# Refining a minibinder against a stress-response A/B barrel protein

The target is a stress-response A/B barrel domain-containing protein from Cytophagaceae: MIFHSVFLQFKSNVSLEQQDHFFSEAKKLAQIPGVQSFQCLQEISPKNPFEFGLIMQFETNTLYQAYTNHPDHIHFVENIWIPSVANFQEIDYTVI

The starting binder has 88 residues: MTEEDRELLEEQLEYVRNAMKQGNPQNYVFAAVFAAIALLGRRAERNGVSEEERLERVARARAQLQEFAAQEPSEPEFIAKVREIAAQ

This is the structural model for those sequences.
Amino acid sequence: MIFHSVFLQFKSNVSLEQQDHFFSEAKKLAQIPGVQSFQCLQEISPKNPFEFGLIMQFETNTLYQAYTNHPDHIHFVENIWIPSVANFQEIDYTVI
Amino acid sequence: MTEEDRELLEEQLEYVRNAMKQGNPQNYVFAAVFAAIALLGRRAERNGVSEEERLERVARARAQLQEFAAQEPSEPEFIAKVREIAAQ
Repeated sequence: MIFHSVFLQFKSNVSLEQQDHFFSEAKKLAQIPGVQSFQCLQEISPKNPFEFGLIMQFETNTLYQAYTNHPDHIHFVENIWIPSVANFQEIDYTVI
Repeated sequence: MTEEDRELLEEQLEYVRNAMKQGNPQNYVFAAVFAAIALLGRRAERNGVSEEERLERVARARAQLQEFAAQEPSEPEFIAKVREIAAQ
């Protein structure tokens, strides 16, 4: 099981309405084959600059790689993520 | 490359530089792949490249960036590689 997480900070010019749109579009990624337990998260412990997160799981690396190359994921990155995100950190985990 | 493409590339390269300062190779490869997606996507759209070819170019770019990152390049070396791949 692969736990894929991305923590992000929006650009200063991204309004609250545009943030809502970002998460509305991000939730569509849950429809990509192999994506499990997709969630949009808001930080409640202000200990780092990344106010929000996207998390999901994949049973196999094959499913994870198919997600990264999926046209819906590429569309989201190109049209939604890149115009909106100022800074981010990606962290992938597996079970010990 | 258009002026708009150059501006987008430089913006994305700043994300890559910031990620490299954090020191996590997975994180800066992630940023570099996103830069490649942005630039390859714009050229594919302008040139009428099929979706299948666009996806193949992105997959190739990811593999190249992952392989180069495994060599533990310096920041200038990695940035130059991202520019090279994004210009393809």

The target's site includes a helical stretch from Thr68 to Ile82, a strand from Ala86 to Glu90, and nearby loop residues such as Lys11. Three binder helices face it.

All structures and binding outcomes here are computed predictions, not measurements. Each candidate is made from, and compared with, the baseline: the best design so far.

## Glu11Tyr

What happens when tyrosine replaces Glu11 in binder helix 1?

Result: Predicted affinity falls, and the baseline stays. Glu11 forms a salt bridge with target Lys11, which neutral tyrosine cannot do. Losing that pairing may be the cause, though the candidate has no reliable pose to inspect.

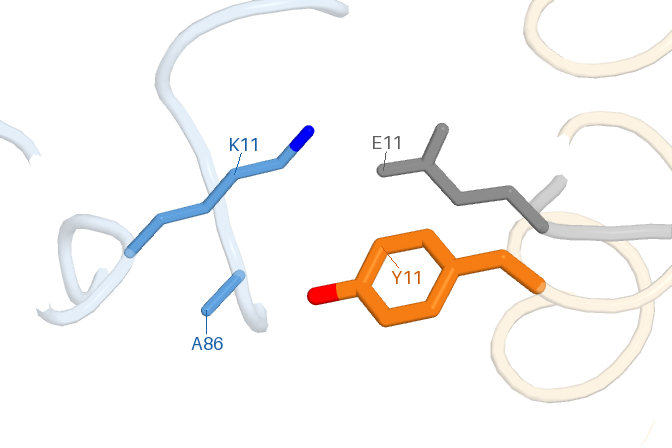
Glu11Tyr near target Lys11 and Ala86, with the old side chain gray, the new one orange and target residues blue. Each close-up shows one of several predicted models, with close polar atoms joined by dashes; the discussion ignores those that don't recur across predictions.

## Phe30Thr

How does threonine compare with Phe30 in binder helix 2?

Result: Predicted affinity rises, making this the new baseline. Phenylalanine lies against target Val6, Phe88 and Glu90. Threonine gives up Val6, keeps the other contacts and hydrogen-bonds to Glu90. A small hydroxyl-bearing side chain probably suits this acidic neighbor better than a nonpolar ring.

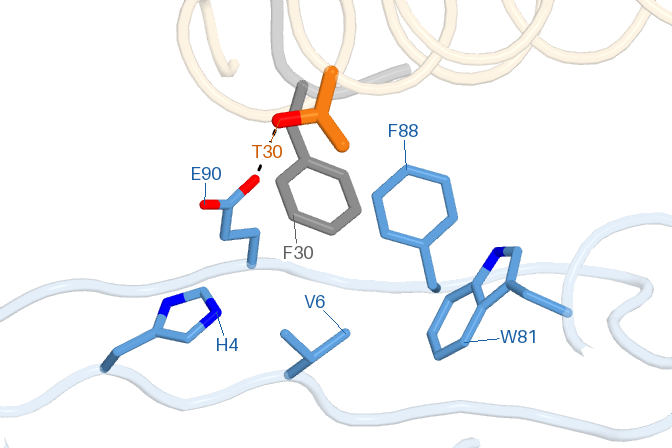
Phe30Thr with target Val6, Phe88 and Glu90.

## Thr30Asp

What if the same binder position takes aspartate?

Result: Predicted affinity falls sharply, so Thr30 stays. The candidate cannot be placed with confidence. Where threonine hydrogen-bonds to target Glu90 and touches Phe88, aspartate would put a negative charge beside another, making repulsion a likely cause.

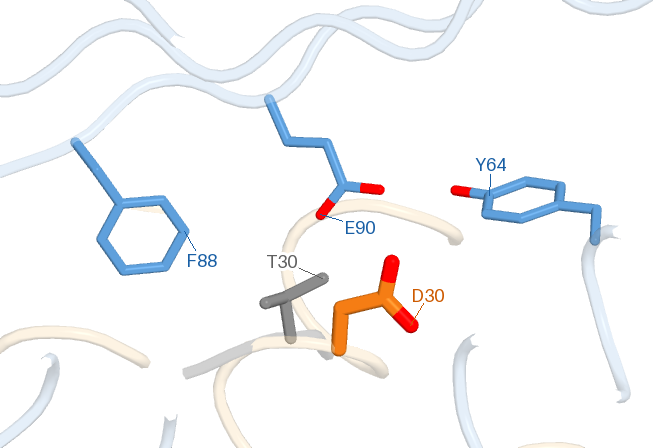
Thr30Asp with target Tyr64, Phe88 and Glu90.

## Gln26Ser

What does shortening Gln26 to serine in binder helix 2 do?

Result: Predicted affinity holds about steady, and the baseline is kept. Glutamine hydrogen-bonds to target Glu90 and Asp92, whereas serine only grazes them. Those bonds apparently add little, perhaps because water can replace them.

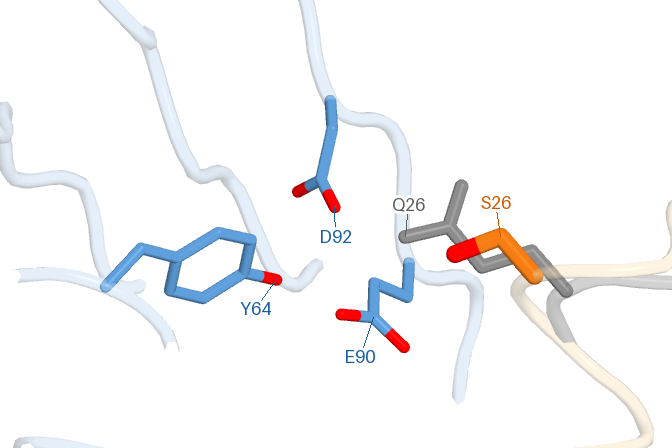
Gln26Ser beside target Tyr64, Glu90 and Asp92.

## Arg54Tyr

How does tyrosine fare in place of Arg54 in binder helix 3?

Result: Predicted affinity rises, and Tyr54 joins the baseline. Arginine's salt bridge to target Glu78 becomes a hydrogen bond, and the ring rests against target Ile74, His75 and Glu78. Binder Glu51 also gains packing and a hydrogen bond with His75. This broader fit plausibly outweighs the lost charge pair.

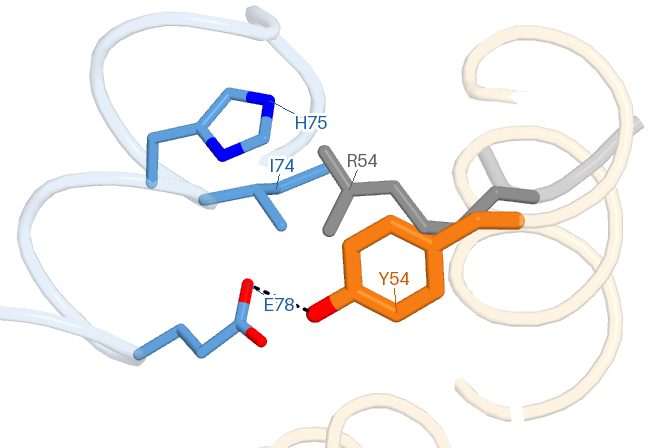
Arg54Tyr with target Ile74, His75 and Glu78.

## Gln22Arg

What follows when Gln22 in binder helix 1 becomes arginine?

Result: Predicted affinity is essentially unchanged, so Gln22 remains. Its hydrogen bond to target Gln89 gives way to glancing contact with Phe88 and Gln89, suggesting that the bond is dispensable.

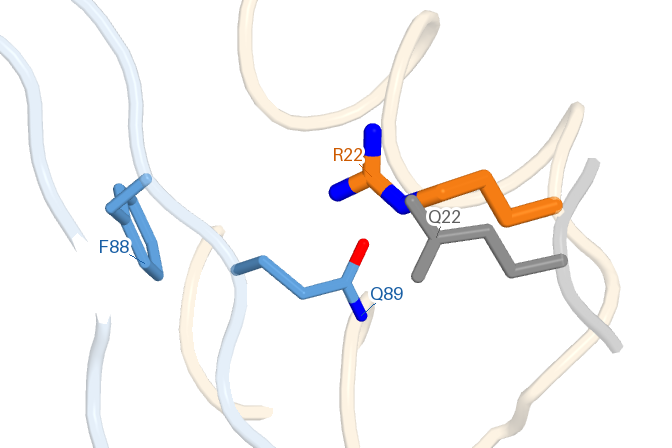
Gln22Arg near target Phe88 and Gln89.

## Gln22Tyr, Ile37Lys and Glu51Leu

How do these substitutions, one in each contacting binder helix, act together?

Result: Predicted affinity falls steeply, and the baseline stands. No dependable pose emerges. In the baseline, Gln22 and Glu51 hydrogen-bond to target Gln89 and His75 respectively, while Ile37 meets target Val77, Glu78 and Ile82. Burying lysine in that largely nonpolar patch could be costly, but its effect is not isolated.

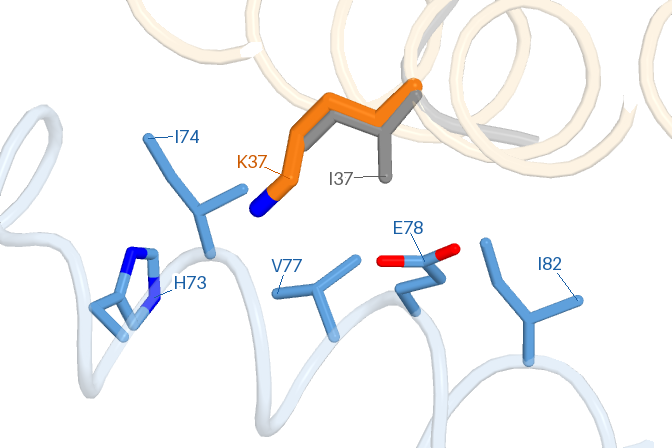
Ile37Lys overlaid on the baseline pose, with target Val77, Glu78 and Ile82.

## Val58Glu

What is the effect of glutamate in place of Val58 in binder helix 3?

Result: There is a large fall in predicted affinity, and Val58 is kept. Valine sits against target Ile74. The candidate's placement is uncertain, but glutamate would probably shed water there without finding a compensating polar partner.

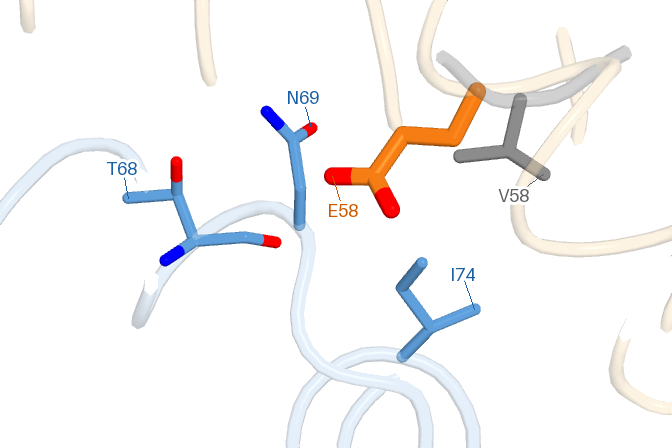
Val58Glu overlaid on the baseline pose, with target Thr68, Asn69 and Ile74.

## Tyr15Lys, Ala38Arg and Gln66Gly

How does the binder respond to lysine at 15, arginine at 38 and glycine at 66?

Result: Predicted affinity falls heavily, and none is adopted. The candidate lacks a trustworthy pose. Baseline Tyr15 hydrogen-bonds to the target backbone at Val85 and Ala86 and lies on Ala86 and Phe88; Ala38 meets target Ile82, and Gln66 brushes target Gln65. Charges on nonpolar surfaces or a helix loosened by glycine could each contribute.

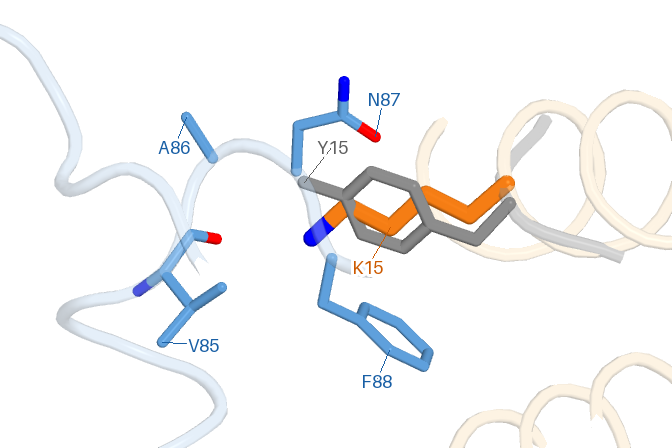
Tyr15Lys overlaid on the baseline pose, with target Val85, Ala86, Asn87 and Phe88.

## Glu51Gln

Does it matter if Glu51 in binder helix 3 becomes neutral glutamine?

Result: Predicted affinity hardly moves, and the baseline stays. Glutamate's hydrogen bond to target His75 is replaced by a faint contact with Pro71. Binder Tyr15 also loses its bond to target Ala86, and binder Tyr54 its packing on target Glu78, all at little apparent cost.

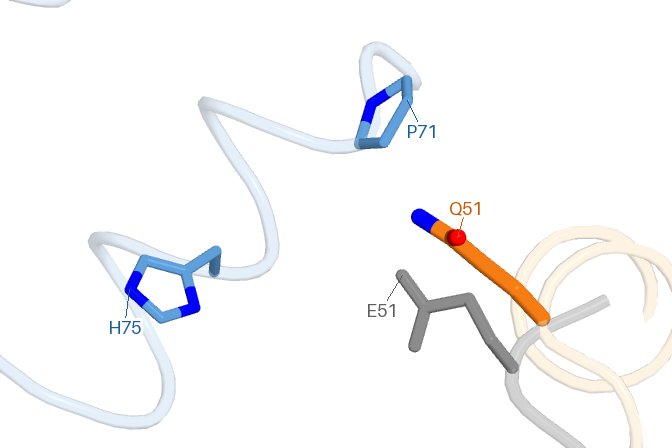
Glu51Gln with target Pro71 and His75.

## Glu11Asp, Tyr54Leu and Gln66Thr

What comes of smaller side chains at these three binder positions?

Result: Predicted affinity falls, so the candidate is dropped. None of the new residues keeps a steady target contact. Gone are the salt bridge to target Lys11, the ring's contacts with target Ile74, His75 and Glu78, and binder Glu51's hold on His75. Insufficient reach is plausible, though no single substitution can be blamed.

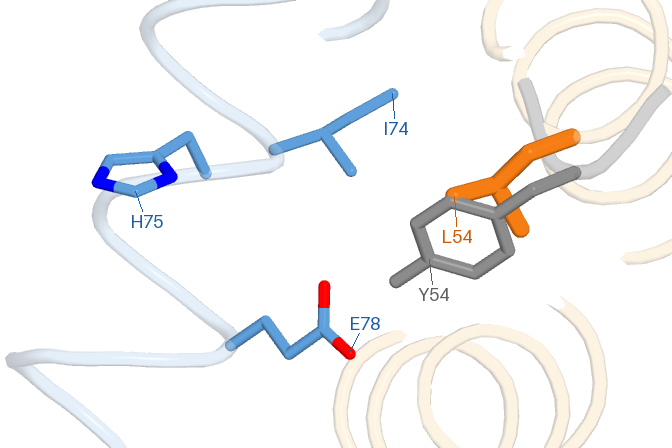
Tyr54Leu with target Ile74, His75 and Glu78.

## Gln26Arg, Tyr54Arg and Arg62Tyr

What if binder positions 26 and 54 take arginine while 62 takes tyrosine?

Result: Predicted affinity falls far below the baseline, which is retained. No pose is convincing. Beforehand, Gln26 skims target Glu90 and Asp92, and Arg62 hydrogen-bonds to target Asn69 and the backbone of Thr68. Reversing the earlier gain at 54 probably contributes, but the shares are unknown.

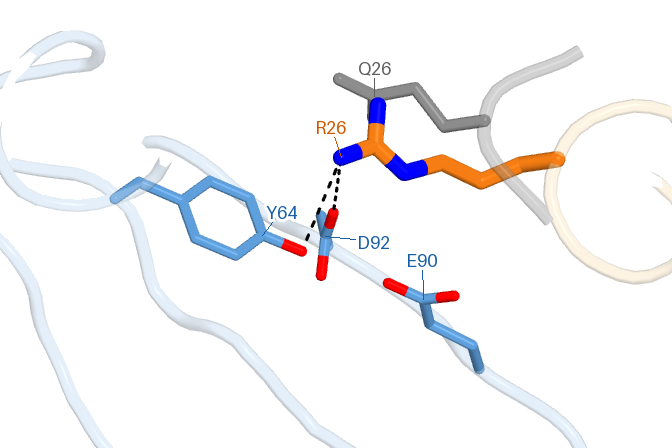
Gln26Arg near target Tyr64, Glu90 and Asp92.

## Gln12Tyr

How does tyrosine perform in place of Gln12 in binder helix 1?

Result: Predicted affinity falls sharply, and Gln12 stays. Glutamine only just reaches target Ile82, whereas tyrosine settles against it, and binder Asn27 gains contact with target Gln89. These added contacts do not explain the loss.

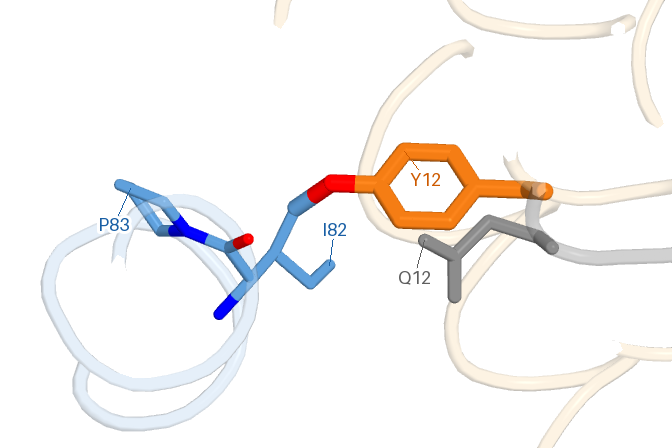
Gln12Tyr beside target Ile82 and Pro83.

## Phe34Asn

What happens when asparagine replaces Phe34 in binder helix 2?

Result: Predicted affinity rises, and Asn34 is carried forward. Phenylalanine touches target Val77 and Trp81, while asparagine touches Val77 and Ile82. Binder Tyr15 loses its bond to the backbone of target Ala86. Less bulk may let the helix sit more comfortably, but the contacts give no clear reason.

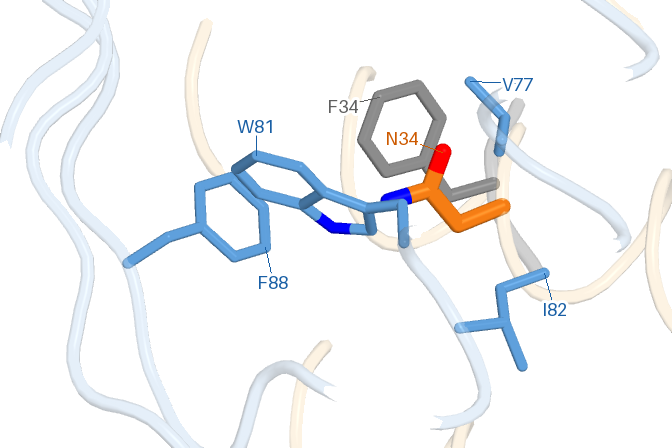
Phe34Asn among target Val77, Trp81, Ile82 and Phe88.

## Glu51Asp

What does shortening binder Glu51 to aspartate do?

Result: Predicted affinity falls, leaving the baseline in place. Aspartate keeps the hydrogen bond to target His75 but no longer packs against it. That loss may matter in this setting, even though binder Tyr15 and Gln22 regain bonds to target Ala86 and Gln89 respectively.

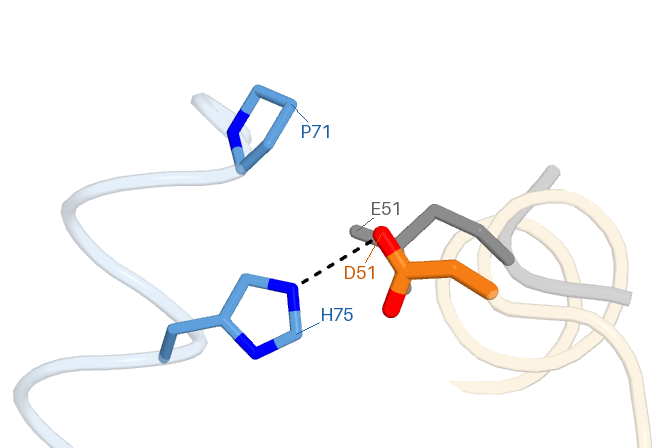
Glu51Asp with target Pro71 and His75.

## Tyr15Ile, Gln26Ser and Glu45Lys

How does this combination across binder helices 1 and 2 fare?

Result: Predicted affinity rises greatly, and all three enter the baseline. Ile15 gives up tyrosine's bond to the backbone of target Val85 but covers Phe88 as well as Ala86. Ser26 loses glutamine's bonds to target Tyr64, Glu90 and Asp92. Lys45 forms a salt bridge with target Glu78, where Glu45 has no lasting contact.

Binder Gln12, Asn27 and Tyr54 also gain packing on target Ile82, Glu90 and His75 respectively. Since Gln26Ser alone is neutral on an earlier baseline, the nonpolar fit and new charge pair are plausible sources, though neither is tested alone.

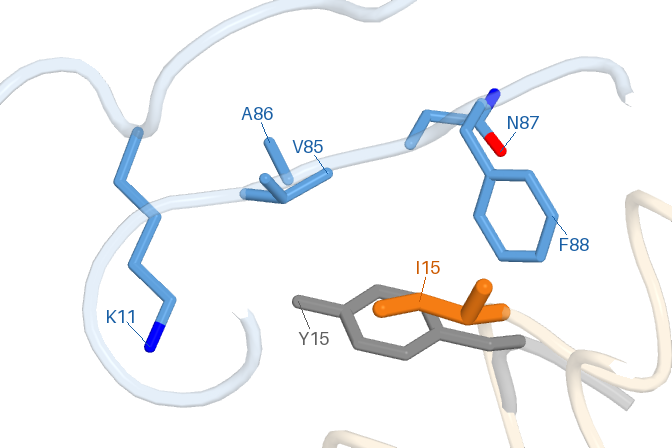
Tyr15Ile with target Lys11, Val85, Ala86 and Phe88.

## Asp5Glu, Ala32Gly and Val49Thr

What follows from these substitutions in binder helix 1, helix 2 and a loop?

Result: Predicted affinity stays about level, and the baseline is unchanged. None of these positions steadily touches the target before or after. Binder Asn27 loses packing on target Glu90, as do binder Glu51 and Tyr54 on target His75, without evident penalty.

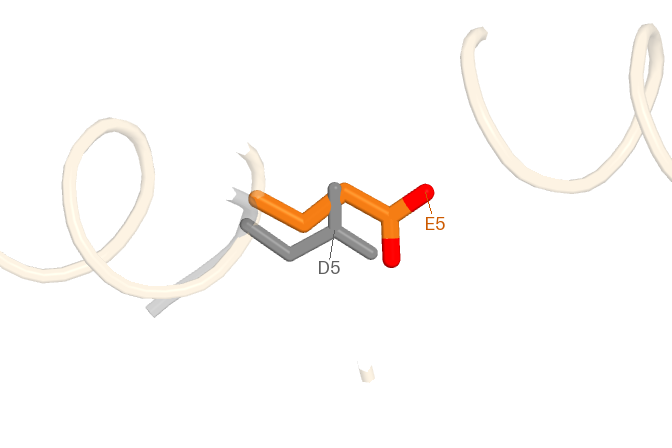
Asp5Glu, with no target residue close enough to be drawn.

## Gly41Arg

What if Gly41 in binder helix 2 becomes arginine?

Result: Predicted affinity falls, so glycine stays. Arginine turns a marginal contact with target Glu78 into packing and a salt bridge, while binder Glu51 and Tyr54 lose packing on target His75. The previous candidate tolerates those losses, so crowding around Glu78, already paired with binder Lys45 and Tyr54, may be a better explanation.

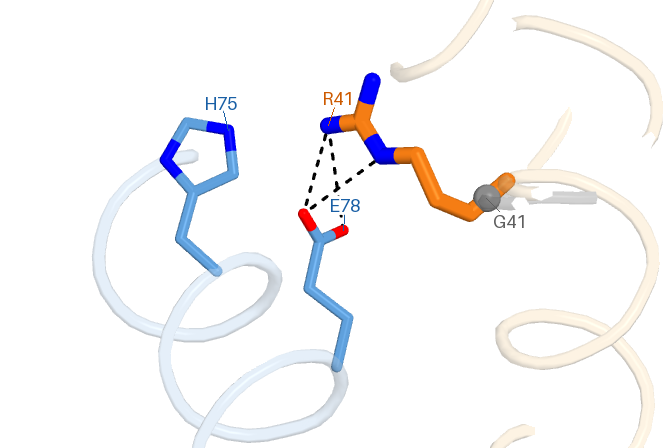
Gly41Arg near target His75 and Glu78.

## Glu51Asp with Ile15, Ser26 and Lys45 present

How does aspartate at binder position 51 behave on the current baseline?

Result: Predicted affinity is about the same, and Glu51 is retained. Aspartate again keeps the hydrogen bond to target His75 without the packing, and binder Asn27 loses contact with target Gln89. The cost of this substitution seems to depend on the surrounding interface.

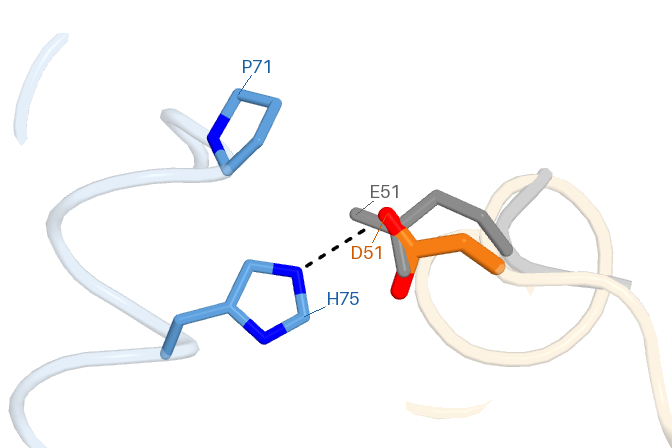
Glu51Asp beside target Pro71 and His75.

## What this target wants from a binder

The best design carries Tyr15Ile, Gln26Ser, Phe30Thr, Phe34Asn, Glu45Lys and Arg54Tyr, and its predicted affinity is far above the start: MTEEDRELLEEQLEIVRNAMKQGNPSNYVTAAVNAAIALLGRRAKRNGVSEEEYLERVARARAQLQEFAAQEPSEPEFIAKVREIAAQ

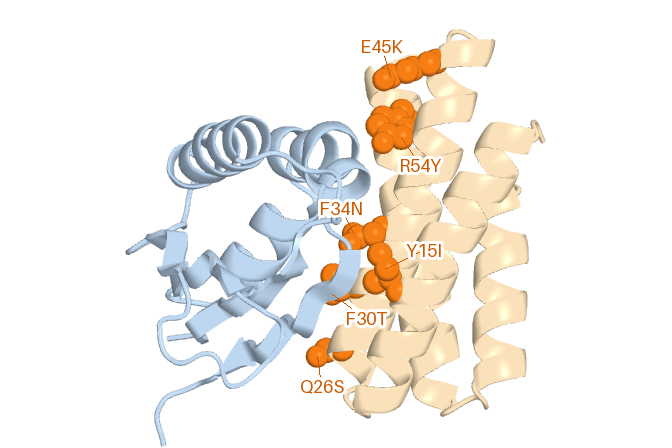
The final complex, with the target pale blue, the binder pale orange and side chains that differ from the start as orange spheres.

Along the target's strand, the predictions favor a small hydrogen-bonding residue, threonine, at binder position 30 beside target Glu90. In the best design, binder Asn27 bonds to that residue's backbone, and Ile15 and Ala31 cover target Phe88. Glutamate is favored at binder position 11, opposite target Lys11.

On the target's helical surface, the favored design sets nonpolar Ile37, Ala38, Leu55 and Val58 against the patch formed by target Pro71, Ile74, Val77 and Ile82. Asparagine is preferred to phenylalanine at binder position 34, and tyrosine to arginine at 54. Binder Lys45 and Tyr54 engage target Glu78, while binder Arg62 bonds to target Thr68 and Asn69. Hydrogen bonds from binder positions 22, 26 and 51 appear more expendable.

The predictions disfavor acids at binder positions 30 and 58, tyrosine at 11 or 12, and arginine at 41. Combinations that put positive charges at 15, 37 or 38 also fare poorly, though the individual causes are unresolved. Overall, they favor side chains matched to the local space and charge, and an extra contact alone does not ensure higher predicted affinity.